The starting design is a nanobody (VHH) of 116 residues, set against a largely helical, acid-rich face of its target, a MafI family immunity protein from Oscillatoriaceae.

Target sequence: MLNYKIVENKLNNALSLAEGMLPKEYIDMVRSDIEQGGEWVLAFETLCDCLIDQNLPISQQFYEILTEIASLLNLKDRHRLEMLKPLVSRQ

Starting design: QVQLVESGGGLVRTGGSLRLSCAASGSLSGSYYAKWYRQAPGLQREWIATILNDGFKRYASSVEGRFTGSRENEETVYLYLNNLEPEDTAVYYCEVREFETKTSYWGQGTQVTVSS

All structures and binding outcomes here are computed predictions, with no experiment behind them. Residues are numbered sequentially along each chain, not by an antibody scheme.

From CDR1, Y33 and K35 lie against target M29 and make polar contacts with target S32 and D33, respectively. In CDR2, T50, L52, D54 and F56 cover the patch around target Y26 and M29, while R58 pairs with target E45 and D49. CDR3 brings E95 to target Q36, R97 to target S32, and F99 to target E25 and D28. Framework W47 rests on target L42. Each new design is made from the best so far, called the incumbent, and compared with it.

The first mutation is S104D in CDR3, where the serine only grazes target Q36. Predicted binding to the target after S104D is improved. The aspartate forms a hydrogen bond with Q36, probably because its carboxylate reaches farther than the serine hydroxyl and is a good acceptor for the glutamine amide. This design becomes the incumbent.

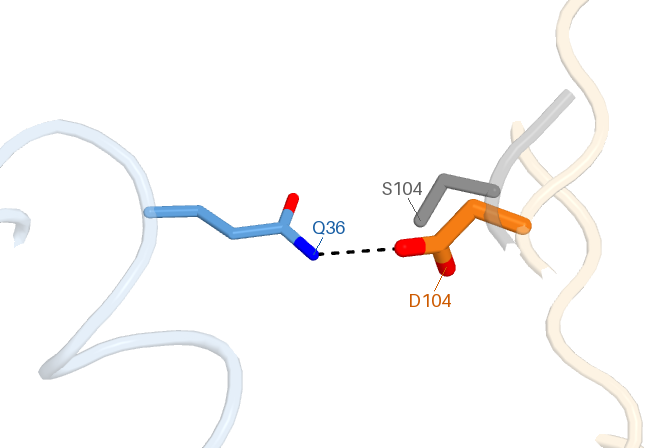
Binder mutation S104D beside target Q36, with the old side chain in gray, the new one in orange and the target in blue. The close-ups each come from a single predicted structure, whose polar contacts are dashed; the text follows the consensus of the predictions, so the two can differ.

T50I replaces a CDR2 threonine that lightly brushes target M29. Per the model, binding relative to the incumbent moves sharply downward. The nanobody can no longer be placed reliably, so there are no new contacts to read. The threonine's faint contact does not explain so large a loss.

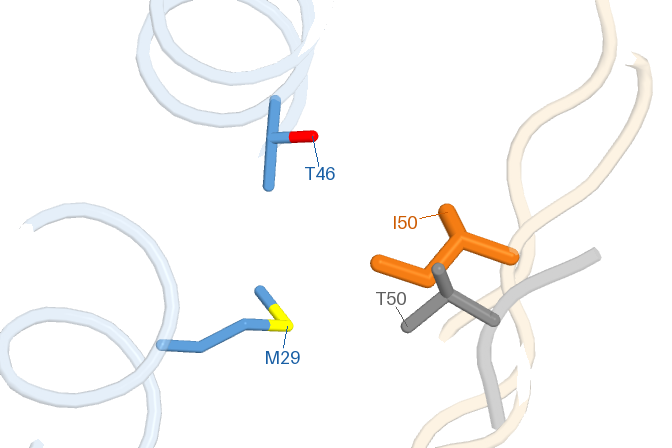
Binder mutation T50I with target M29 and T46.

L52I rearranges the CDR2 leucine that nestles against target Y26 and M29. Engineered into the incumbent, the mutation is predicted to loosen binding greatly, and no trustworthy pose emerges. Leucine and isoleucine are equal in size, but isoleucine branches closer to the backbone, which suggests that shape matters here beyond being hydrophobic.

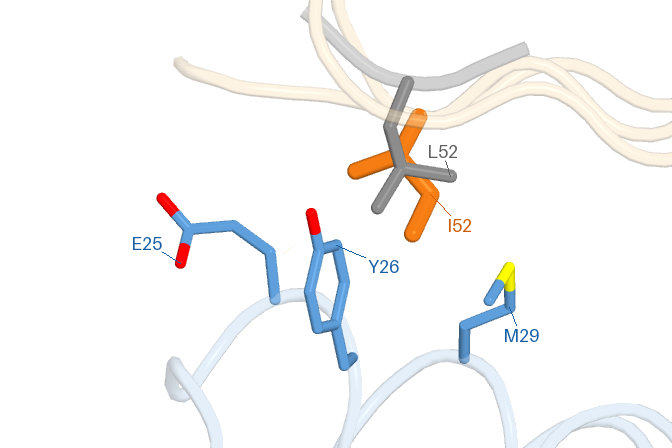
Binder mutation L52I with target E25, Y26 and M29.

In CDR1, Y33L exchanges a tyrosine that leans on target M29 and hydrogen-bonds to target S32. Computed binding after the change is much reduced, with no settled arrangement of the two proteins. One possibility is that the forked leucine fits poorly in a space that accommodates a flat ring.

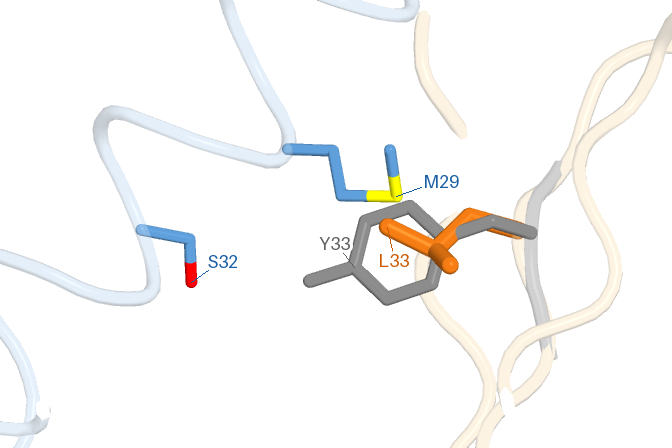
Y33L laid onto the incumbent's pose, with target M29 and S32.

D104Y puts a tyrosine in place of the CDR3 aspartate that hydrogen-bonds to target Q36. Modelled binding falls far below the incumbent's, and the docking becomes uncertain. A bulky, neutral ring probably cannot reproduce the geometry of the short carboxylate. The binder keeps D104.

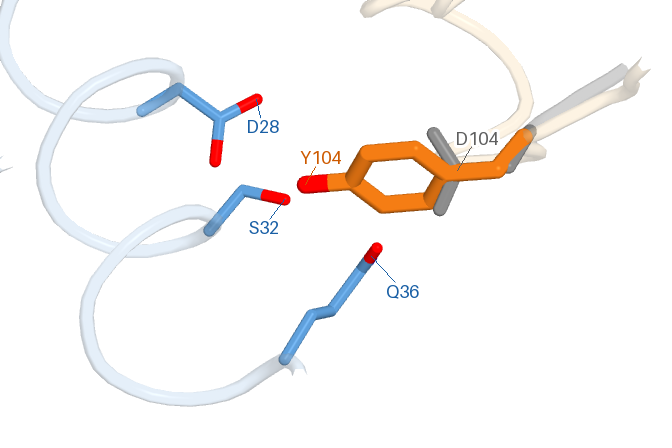
D104Y laid onto the incumbent's pose, with target D28, S32 and Q36.

K35S shortens the CDR1 lysine that forms a salt bridge with target D33. Built into the incumbent, it is expected to weaken binding severely. The model offers no dependable complex. Serine has neither the charge nor the reach to pair with that aspartate, so losing the bridge is a likely cause.

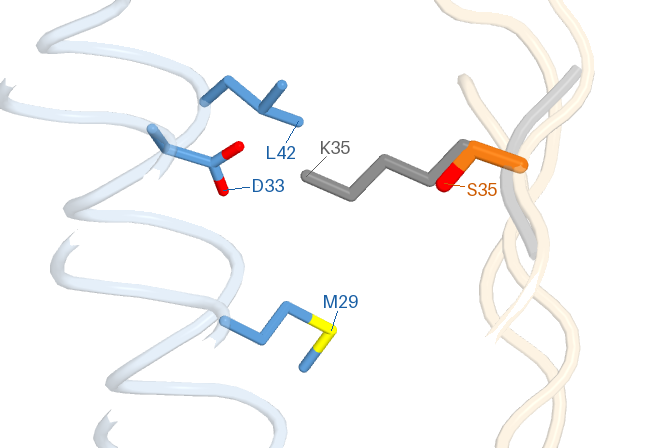
K35S overlaid on the incumbent's pose, with target M29, D33 and L42.

D54I alters the CDR2 aspartate that both touches and hydrogen-bonds to target Y26. Predicted binding after D54I is reduced, and the pose is too uncertain to interpret. Isoleucine could in principle lie against a tyrosine ring, but its side chain cannot hydrogen-bond, which suggests that the polar part of this contact is useful.

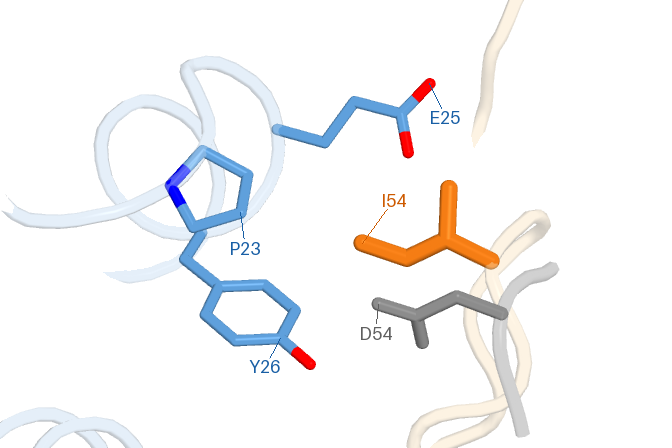
Binder mutation D54I with target P23, E25 and Y26.

F56L changes the CDR2 phenylalanine that, in the incumbent, sits among target Y26, D49, C50 and D53. Per the model, binding moves steeply downward, leaving no reliable placement. The ring spans residues from two helical stretches of the target, and a smaller, nonplanar leucine probably cannot fill that space in the same way.

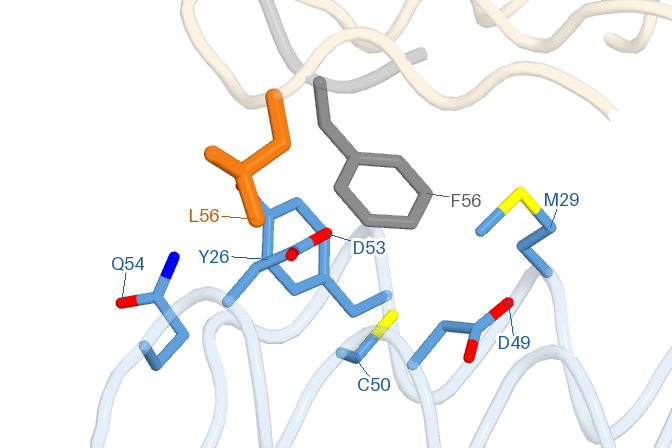
Binder mutation F56L with target Y26, M29, D49, C50, D53 and Q54.

Y33D places an acid where the binder's tyrosine meets target M29 and S32. Introduced into the incumbent, it is predicted to loosen binding greatly. No clear pose results. A carboxylate is plausibly a poor neighbour for the nonpolar methionine, and it adds negative charge close to an already acidic helix.

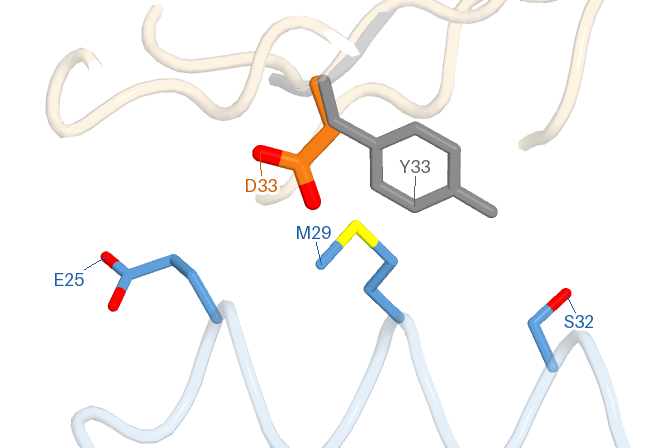
Y33D laid onto the incumbent's pose, with target E25, M29 and S32.

F56Y adds a hydroxyl to the binder ring lodged against target Y26, D49, C50 and D53. Modelled binding after this addition is much reduced, and the complex is left ill-defined. The tip of the ring may have no room for an extra atom, or no suitable partner for a buried polar group.

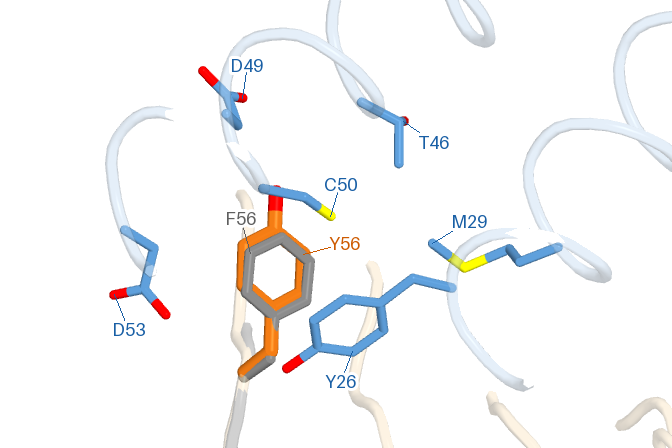
Binder mutation F56Y with target Y26, M29, T46, D49, C50 and D53.

K102R swaps one positive residue for another in CDR3, where the lysine makes only glancing contact with target D28. Relative to the incumbent, computed binding drops a long way, with no credible pose to inspect. The contacts do not account for this result, and it shows that keeping the charge does not make a mutation safe.

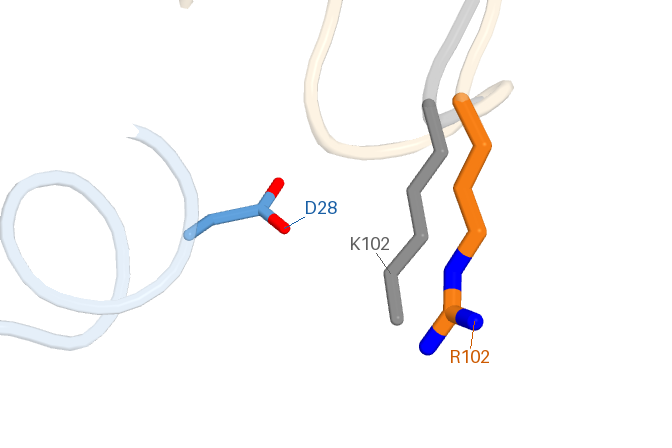
K102R overlaid on the incumbent's pose, with target D28.

R58K changes a CDR2 arginine that lies along target E45, T46 and D49, forming salt bridges with both acids and a hydrogen bond with the threonine. It also sits near the like-charged target R80. In the incumbent, the mutation is predicted to weaken binding severely, and the nanobody finds no firm position. Arginine's broad guanidinium group can engage several partners at once, which lysine's single amino group probably cannot match.

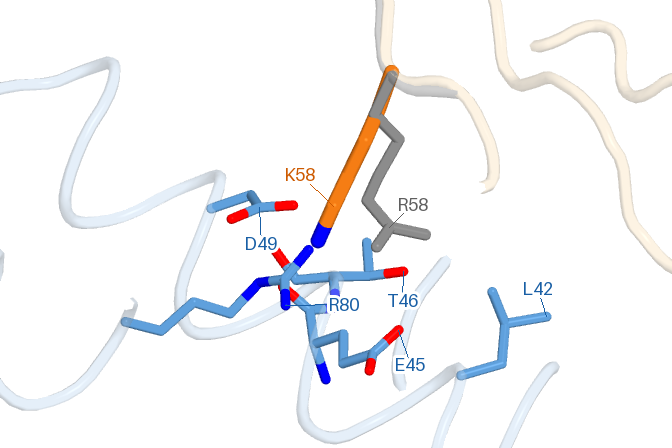
R58K laid onto the incumbent's pose, with target L42, E45, T46, D49 and R80.

Y33A cuts the CDR1 tyrosine back to a methyl group, removing the side chain that contacts target M29 and S32. Predicted binding after Y33A is improved. The alanine has no steady contact of its own, but others appear: binder L52 reaches target E25, binder R97 hydrogen-bonds to the backbone of target S32, and binder F99 settles on target M29. A small, neutral residue may let neighbouring loops close in where leucine or aspartate would not. The incumbent is now Y33A/S104D.

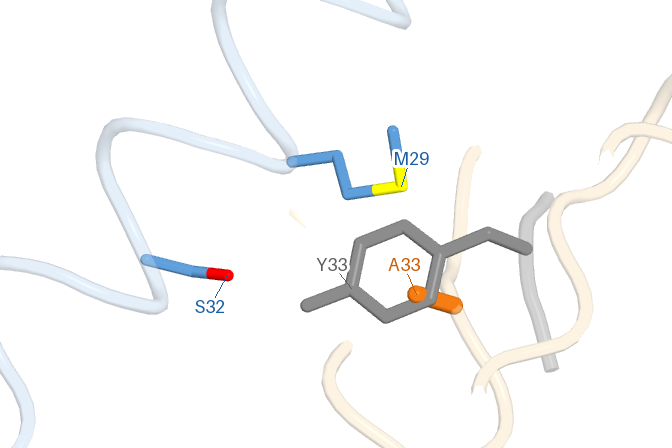
Binder mutation Y33A with target M29 and S32.

R58K is next made in this new background, where the arginine retains its contacts with target E45, T46 and D49. Per the model, binding moves far downward, again without a dependable pose. Seeing the same result in two backgrounds strengthens the inference that positive charge alone is insufficient here.

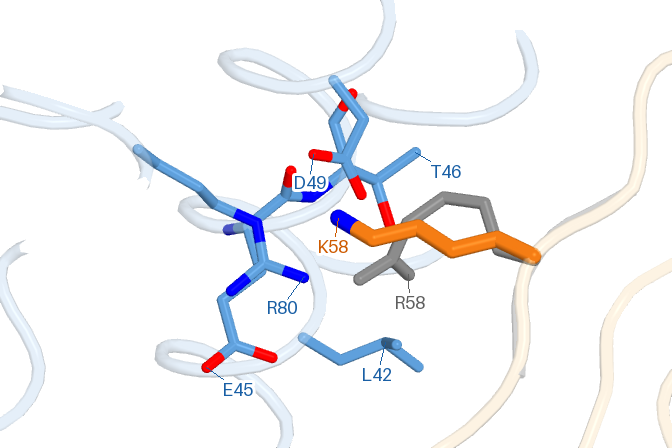
R58K overlaid on the Y33A/S104D pose, with target L42, E45, T46, D49 and R80.

R58W replaces the same arginine, paired with target E45 and D49 and close to target R80, with a large aromatic residue. Engineered into the incumbent, it is expected to loosen binding greatly. No convincing complex forms in the model. Any relief from repulsion by R80 is apparently outweighed by the loss of the salt bridges or by the ring's bulk.

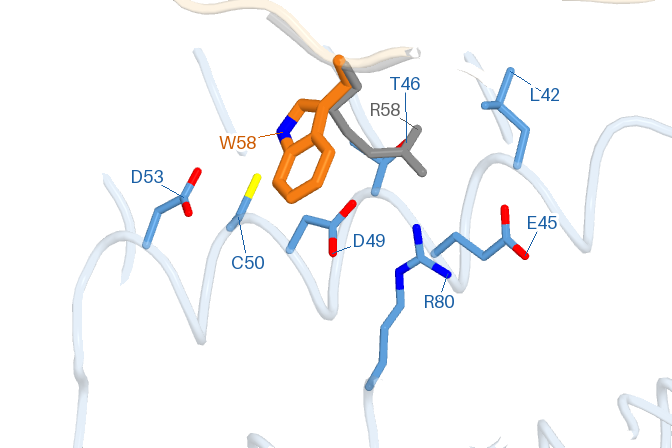
R58W laid onto the incumbent's pose, with target residues including E45, T46, D49 and R80.

G55R gives a long, positive side chain to a CDR2 position whose glycine has no lasting contact with the target. Computed binding after G55R is greatly improved. The arginine forms a salt bridge with target D53 and a hydrogen bond to that residue's backbone. Elsewhere, binder A33 now touches target M29, and binder K35 hydrogen-bonds to target Q36. The added charge suits this acidic surface and may anchor the loop so that the rest seats more closely. G55R joins the incumbent.

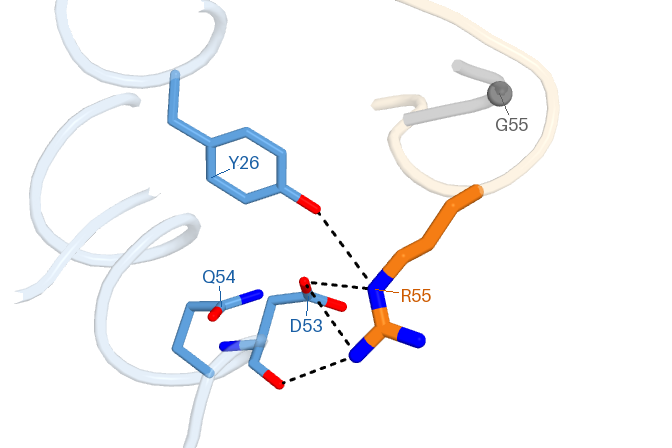
Binder mutation G55R with target Y26, D53 and Q54.

F56Y is now made next to that arginine, with the phenylalanine contacting target Y26, M29, D49, C50 and D53. Modelled binding moves sharply downward from the incumbent. This time the pose can be read: the tyrosine keeps target Y26, M29 and C50 but loses D49 and D53. Binder Y37 and R97 gain polar contacts with target E39, while binder A33, K35 and R58 lose, respectively, the packing against target M29 and the hydrogen bonds to target Q36 and T46. The hydroxyl seems to shift the wider interface, consistent with a snug site for phenylalanine.

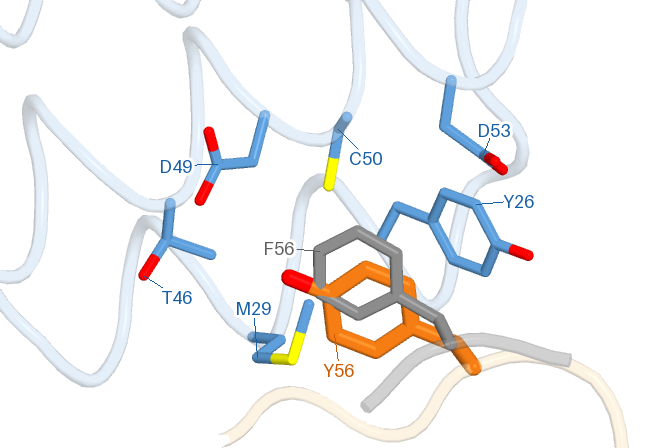
F56Y in the design carrying G55R, with target Y26, M29, T46, D49, C50 and D53.

The best design overall is Y33A/G55R/S104D, which has a confidently modelled interface and is predicted to bind far better than the starting design.

Final design: QVQLVESGGGLVRTGGSLRLSCAASGSLSGSYAAKWYRQAPGLQREWIATILNDRFKRYASSVEGRFTGSRENEETVYLYLNNLEPEDTAVYYCEVREFETKTDYWGQGTQVTVSS

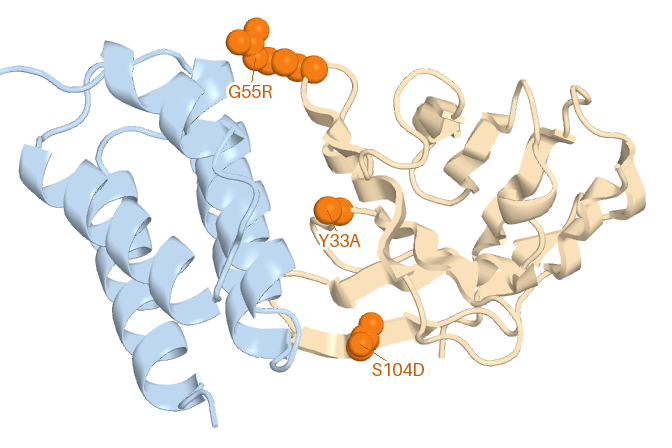
The whole final complex, with the target in pale blue, the binder in pale orange and the side chains from Y33A/G55R/S104D as orange spheres.

The predictions favor a closely fitted hydrophobic centre over target Y26, M29 and C50, supplied by leucine at binder position 52 and phenylalanine at 56, with binder F99 also covering M29. Around it they favor positive side chains that reach the target's acids: lysine at 35 for D33, arginine at 55 for D53, and arginine at 58 for E45 and D49. Binder R97 and K102 also pair with target E35 in the final model. Aspartate is favored where it can find a hydrogen-bond partner, as seen for binder 54 with target Y26 and binder 104 with target Q36, although neither bond persists as a steady contact in the final model. At binder position 33, small, neutral alanine is the best of the residues tried.

The predictions argue against leucine or aspartate at binder position 33, isoleucine at 54, tyrosine at 104, and removing the charge at 35 or 58. They also warn against trusting a substitution because it looks mild: T50I, L52I, F56L, F56Y, R58K and K102R all carry a large predicted cost, so this surface appears to select for side-chain shape as well as charge and hydrophobicity.